The target is a peptidase M23 domain-containing protein: MQWLWPTQGTLLERFDPSDVTRKGIKIGGSAGQAVKAAEAGDVVYAGSGLLGYGRLIIIKHNQNYLSAYGHNRKLLVKEGDRVAKGARIAEMGSKGTGGAMLHFEIRRNGVPMDPLKVVRPSS

The starting nanobody, numbered sequentially along its chain like the target, is: EVQLVESGGGVVQPGRSLRLSCAASGFTFSFYEMHWVRQAPGKGLEWIGNIKEGGTTNYNPSLKSLVTISRDDSTNTLYLQMNSLRAEDTAIYYCARAIPGIVDEPPIEYLVYWGKGTLVTVSS

Folding the sequences together gives this model.
């Protein structure tokens, strides 16, 4: 699999496995800009019920991998949808009063991993 | 819409066994790890265990010898078998659905869909 960088922008925050708030990366951008599926898969969650993630999409790609897309201002897909790699799935939002950003996680068998080991910024 | 409905609760004598069921609808049941949680009167939530998509189970060490979790993906049903029931097992029993691939410890914080619960009363 070749992961696509999910949204235009610059890296604001790196993965840190020792920090519970850094289970992925944060990519800065503009409010409302496209957030895209990093790989094809099934949307297995689309909602705001998980503390700390805001409006969240989770895509299951296969038996081992999923990706998560947090702090969106608008979700364009719902649980049960199948999406292609690069499909527009959300509009970028923010966390609180901060600037626009996407929280992006990749998990292997449920364990967070550093997305930068498998996906490169598209700049 | 996601729905989870527990059943099989009621009044049971100490030393007896009881099997609870959880009927799932509104989602592809076989894709999701499922959990049982209970709450005794005046107490906090106590995690009982889970069963993964592939059928692997994990249990709260304090309850491991007393409970068995199973699932039937053909009927979208989750089960909890409880043996040798005691007065302290009196509780509301809930089934819950985990987010696939995001189950951090403690498990309860990552359960976003819950059933209404079924009351089990162990009466001497």
């Amino acid at each position: 699999m070749q992961w696509l960088w999910p949204t235009q922008g610059t890296l604001l925050e790196r993965f840190d496995p020792s920090d519970v708030t850094r289970k992925g990366i944060k990519i800065g951008g503009s409010a409302g800009q496209a957030v895209k599926a990093a790989e094809a898969g099934d949307v297995v969650y689309a909602g705001s019920g998980l503390l700390g993630y805001g409006r969240l999409i989770i895509i299951k790609h296969n038996q081992n991998y999923l990706s998560a897309y947090g702090h969106n201002r608008k979700l364009l897909v719902k649980e049960g949808d199948r999406v292609a790699k690069g499909a527009r799935i959300a509009e970028m939002g923010s966390k609180g009063t901060g600037g626009a950003m996407l929280h992006f996680e990749i998990r292997r068998n449920g364990v967070p991993m550093d997305p930068l080991k498998v996906v490169r910024p598209s700049s | 819409e996601v729905q989870l409905v527990e059943s099989g609760g009621g009044v049971v004598q100490p030393g007896r066994s009881l099997r609870l069921s959880c009927a799932a609808s509104g989602f592809t049941f076989s894709f999701y790890e499922m959990h049982w949680v209970r709450q005794a009167p005046g107490k906090g939530l106590e995690w009982i265990g889970n069963i993964k998509e592939g059928g692997t189970t994990n249990y709260n060490p304090s309850l491991k010898s007393l409970v068995t979790i199973s699932r039937d993906d053909s009927t979208n049903t989750l089960y909890l078998q409880m043996n040798s029931l005691r007065a302290e097992d009196t509780a509301i029993y809930y089934c819950a659905r985990a987010i696939p691939g995001i189950v951090d410890e403690p498990p309860i914080e990552y359960l976003v869909y819950w059933g209404k619960g079924t009351l089990v009363t162990v009466s001497s």

All structures and binding effects here are model predictions, so experiments might show something different.

## Mutant 1: E105L

Binder E105, in CDR3, has no stable contact with the target. With leucine in its place, predicted affinity increases, and this mutant becomes the parent, the design on which further replacements are made.

L105 only grazes target L50. Nearby, binder V103 now packs against target G110 and binder D104 forms a salt bridge with target K23, while binder Y110 loses its packing on L50. The benefit may come more from how the loop settles than from leucine's own contact.

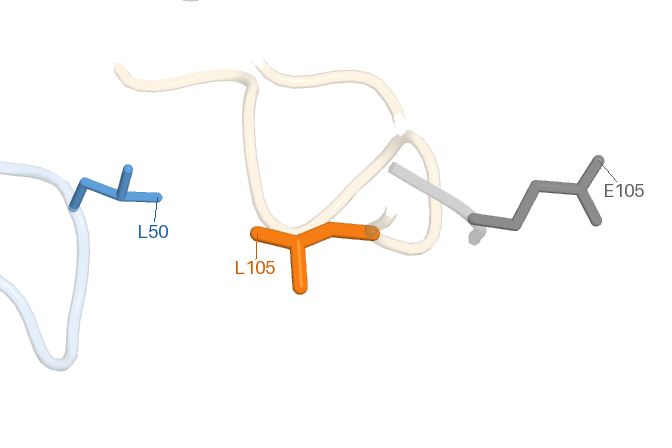
E105L, with the old side chain in gray, the new one in orange and target L50 in blue. These views use one predicted model apiece and draw its polar contacts as dashes; only those that persist from model to model count as bonds in the text.

## Mutant 2: I99L

This replacement moves the branch point of binder I99, a CDR3 residue resting on target Y45 and L50. Predicted binding is reduced.

Leucine reaches the same partners, but the new V103 and D104 contacts disappear, and binder V112 leaves target Y45. Isoleucine's shape probably helps position the surrounding loop.

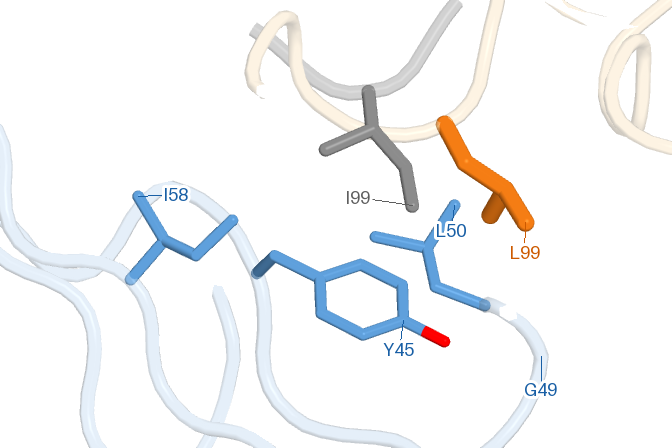
I99L beside target Y45, G49, L50 and I58.

## Mutant 3: Y32F

In CDR1, binder Y32 packs against target V44 and hydrogen-bonds to both the V44 backbone and target E79. Phenylalanine removes just its hydroxyl, and predicted affinity decreases.

The ring still meets V44, but the hydrogen bonds are gone, as are some contacts made by binder D104 and V112. The hydroxyl likely anchors this part of the interface.

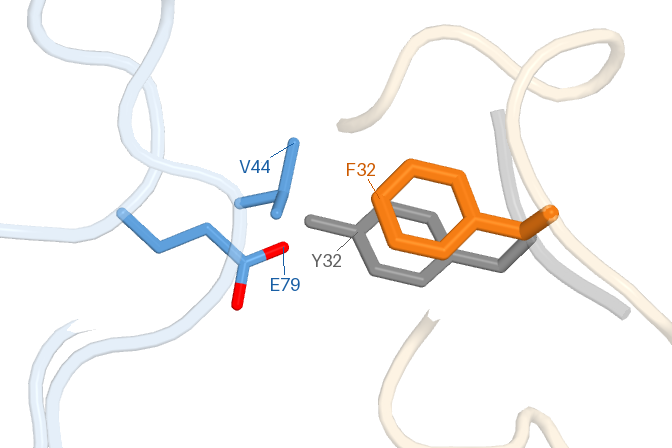
Y32F with target V44 and E79.

## Mutant 4: G101Y

Tyrosine adds a large ring at binder G101, a CDR3 residue that brushes target L66, R107 and G110. The result is reduced predicted binding.

Y101 packs against L66 and nothing is lost elsewhere, so the contacts offer little explanation. The loop may need glycine's backbone freedom.

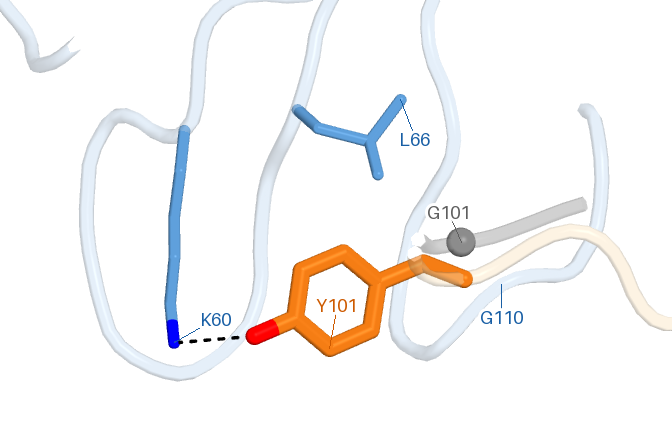
G101Y near target K60, L66 and G110.

## Mutant 5: L105N

Binder L105, in light contact with target L50, becomes polar asparagine. Predicted affinity decreases, so leucine stays.

N105 finds no lasting partner. Binder V103 loses target G110, and binder D104 loses its salt bridges to target K23 and R107, although binder F31 gains contacts with target D42, V44 and K60. Nonpolar leucine seems to support this stretch of CDR3 better than either asparagine or glutamate.

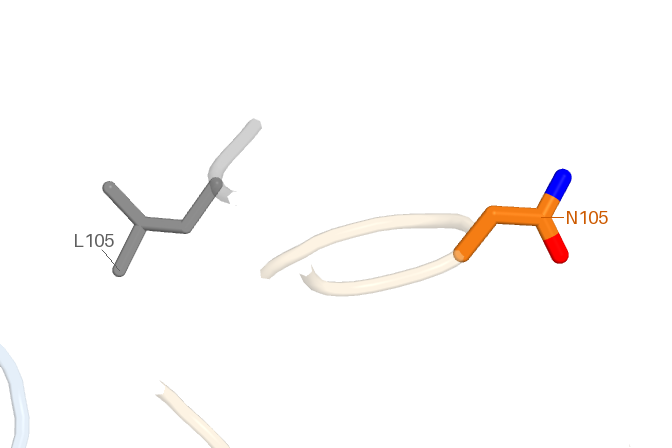
L105N, with the old binder overlaid on the new pose and no target residue near enough to draw.

## Mutant 6: D104L

Binder D104 forms salt bridges with target K23 and R107. When leucine replaces it, predicted binding is greatly reduced.

L104 merely skims K23. A hydrocarbon side chain cannot pair with these positive charges, which probably explains the drop.

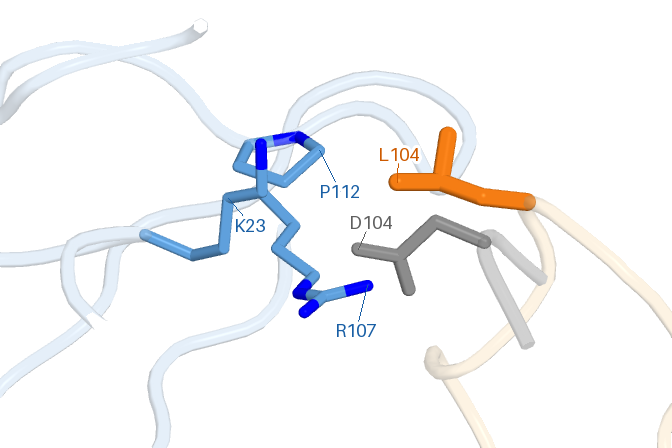
D104L with target K23, R107 and P112.

## Mutant 7: P100R

Arginine replaces binder P100, which sits against target V44. Predicted affinity decreases sharply.

The mutant cannot be placed reliably on the target, so there are no new contacts to interpret. Proline may hold CDR3 in a shape that a long, flexible, charged residue does not maintain.

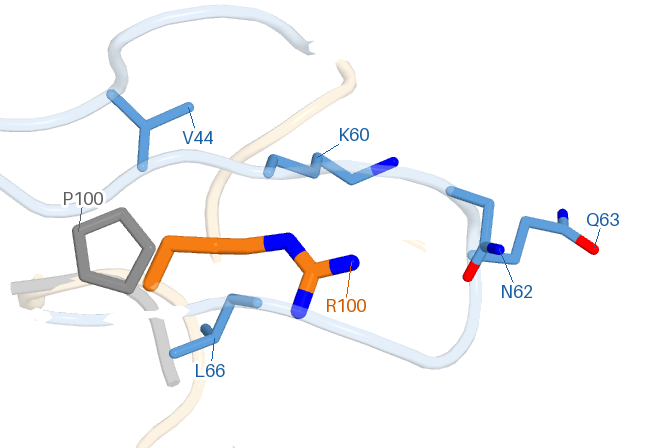
P100R with target V44, K60, N62, Q63 and L66.

## Mutant 8: I102T

Binder I102 lies against target R107, and threonine makes this CDR3 position smaller and more polar. Relative to the parent, predicted binding is reduced.

T102 hardly reaches R107. The backbone of binder G101 gains a hydrogen bond to that arginine, and binder Y110 returns to target L50, but these apparently do not make up for the lost packing.

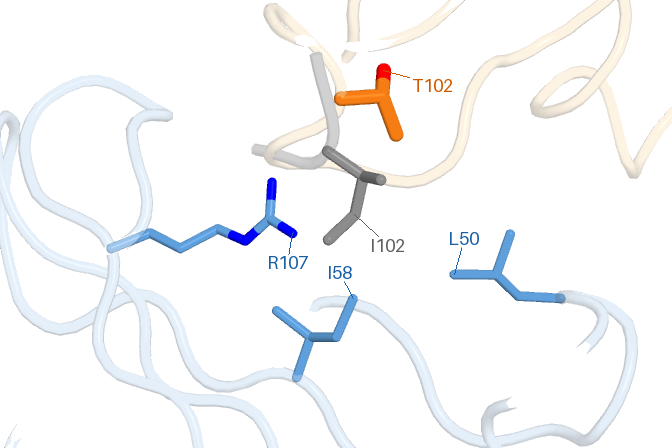
I102T near target L50, I58 and R107.

## Mutant 9: Y32R

Here arginine takes the place of binder Y32, the hydrogen-bond partner of target E79 and the V44 backbone. Predicted affinity decreases.

R32 forms a salt bridge with E79 but gives up both the packing and the hydrogen bond at V44. Elsewhere, binder I99 gains target I58 and binder V112 gains target L50. Together with Y32F, this suggests that the site prefers a ring and a hydroxyl in combination.

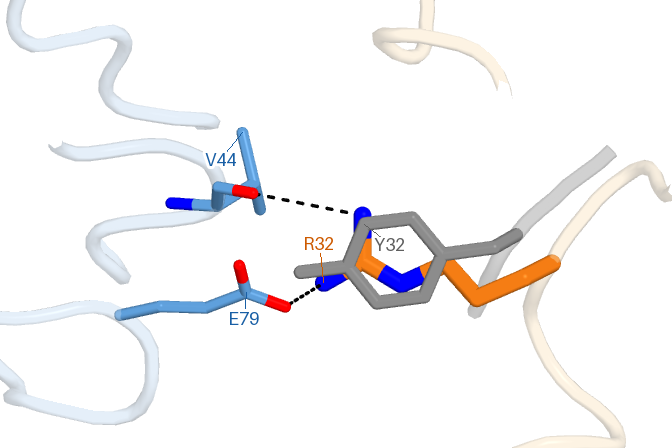
Y32R with target V44 and E79.

## Mutant 10: I102Y

Binder I102, packed against target R107, changes to the larger, aromatic tyrosine. Predicted binding is improved, and I102Y joins E105L in the parent.

Y102 nestles among target L50, Y53, I58, E105 and R107, and hydrogen-bonds to the target's E105. Binder I99 also gains target I58 and the binder G101 backbone bonds to R107, while binder Y32 loses its packing on target V44. Tyrosine appears to fill a pocket that isoleucine and threonine leave partly empty.

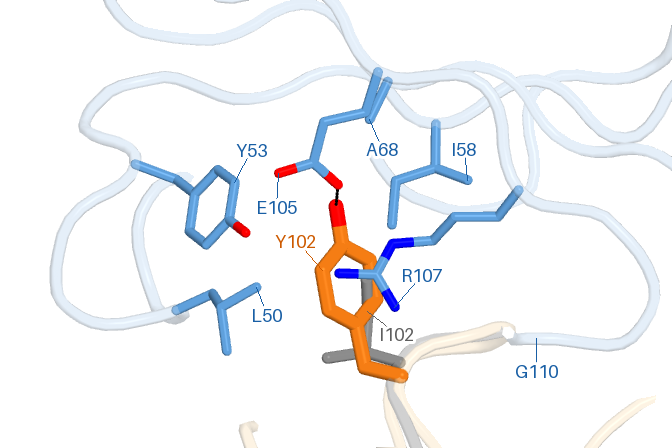
I102Y among target L50, Y53, I58, E105 and R107.

## Mutant 11: I108L

Binder I108, in CDR3, makes no persistent target contact. Swapping it for leucine leaves predicted binding essentially unchanged, and the parent keeps isoleucine.

L108 likewise has no partner. Packing is lost between binder I99 and target I58 and between binder Y102 and target E105, with no clear cost.

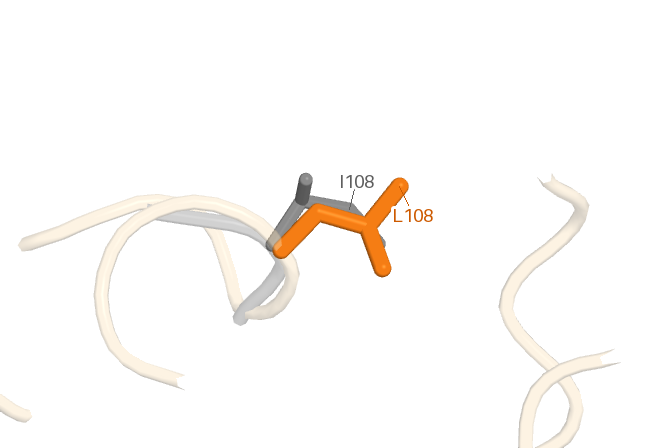
I108L, with no target residue close enough to show.

## Mutant 12: V112Y

Tyrosine replaces binder V112, a CDR3 residue seated on target Y45, G49 and L50. A large decrease in predicted affinity follows.

Y112 keeps only G49, and binder I99 loses target I58. New contacts elsewhere, including a salt bridge from binder E53 to target K60, hint that the binder shifts. The ring is probably too bulky for the surface that valine fits.

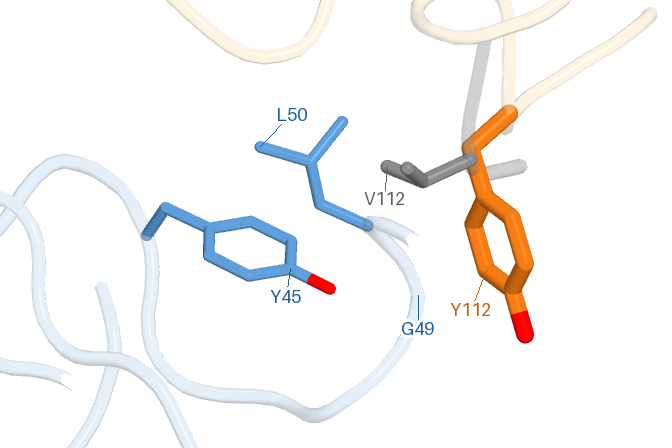
V112Y beside target Y45, G49 and L50.

## Mutant 13: R97L

At the start of CDR3, binder R97 forms a salt bridge with target E79. With leucine there, predicted binding is strongly reduced.

L97 makes no stable contact. Binder Y32 also loses its hydrogen bond to E79, though binder Y113 gains one. That neutral bond seems a poor substitute for the charge pair.

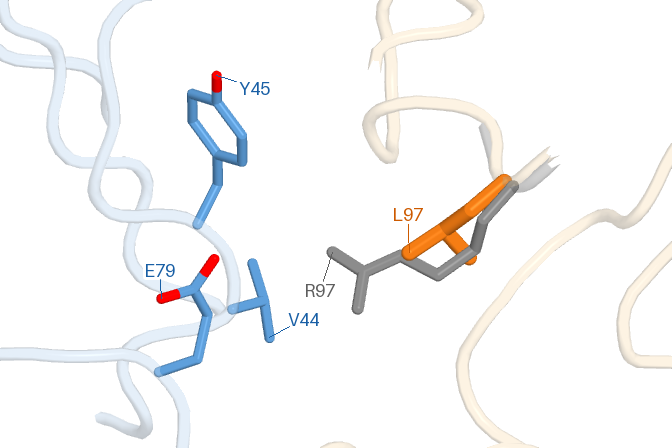
R97L with target V44, Y45 and E79.

## Mutant 14: Y102R

Binder Y102, which contacts target L50, Y53, I58, E105 and R107, becomes arginine. Predicted affinity decreases steeply.

R102 makes a salt bridge with target E105 but loses L50, Y53 and I58, and the binder G101 backbone no longer bonds to R107. The new positive charge also sits close to that of R107. Repulsion and lost packing likely outweigh the salt bridge.

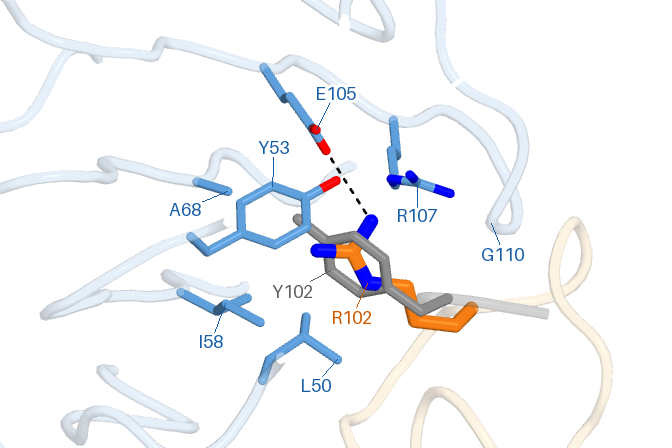
Y102R among target L50, Y53, I58, E105 and R107.

## Mutant 15: Y110R

Binder Y110, in CDR3, makes only glancing contact with target L50. Replacing it with arginine increases predicted affinity, and the replacement is kept.

R110 has no steady partner on the target and no other contacts change, so the contacts do not explain this gain.

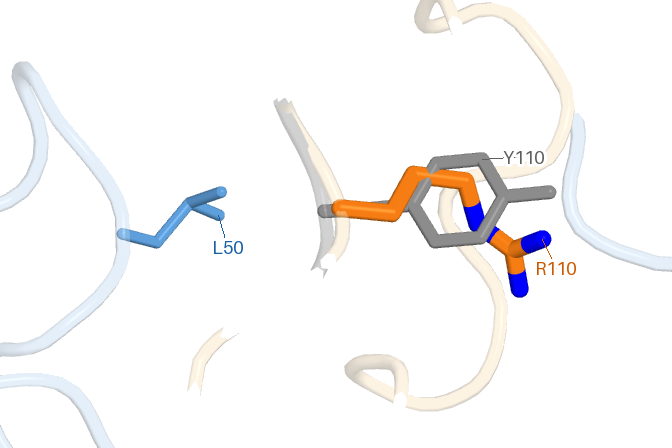
Y110R with target L50.

## The final design

The best design overall carries E105L, I102Y and Y110R. Its interface is modelled with confidence, and its predicted binding is greatly improved over the start.

Its sequence is: EVQLVESGGGVVQPGRSLRLSCAASGFTFSFYEMHWVRQAPGKGLEWIGNIKEGGTTNYNPSLKSLVTISRDDSTNTLYLQMNSLRAEDTAIYYCARAIPGYVDLPPIERLVYWGKGTLVTVSS

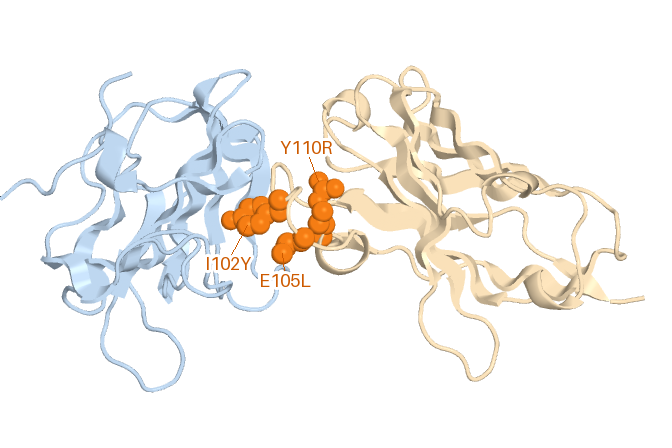
The final complex, with the target in pale blue, the binder in pale orange and side chains that differ from the start as orange spheres.

## What this target wants from a binder

The predictions favor a CDR3 that covers the target's hydrophobic surface with well-fitted side chains: I99 on target Y45, L50 and I58, P100 on target V44, and compact V112 on target Y45, G49 and L50. Binder position 102 does best with tyrosine, which combines broad packing with a hydrogen bond to target E105.

They also favor matched polar partners. Binder R97 and Y32 engage target E79, with Y32 also bonding to the V44 backbone, and acidic binder D104 pairs with target R107. In supporting roles, the binder does best with glycine at 101, leucine at 105 and arginine at 110, for less certain reasons.

The predictions argue against removing the salt bridges or the Y32 hydroxyl, adding bulk at binder positions 100, 101 or 112, or placing a positive charge beside target R107. Even a replacement as mild as I99L carries a predicted cost.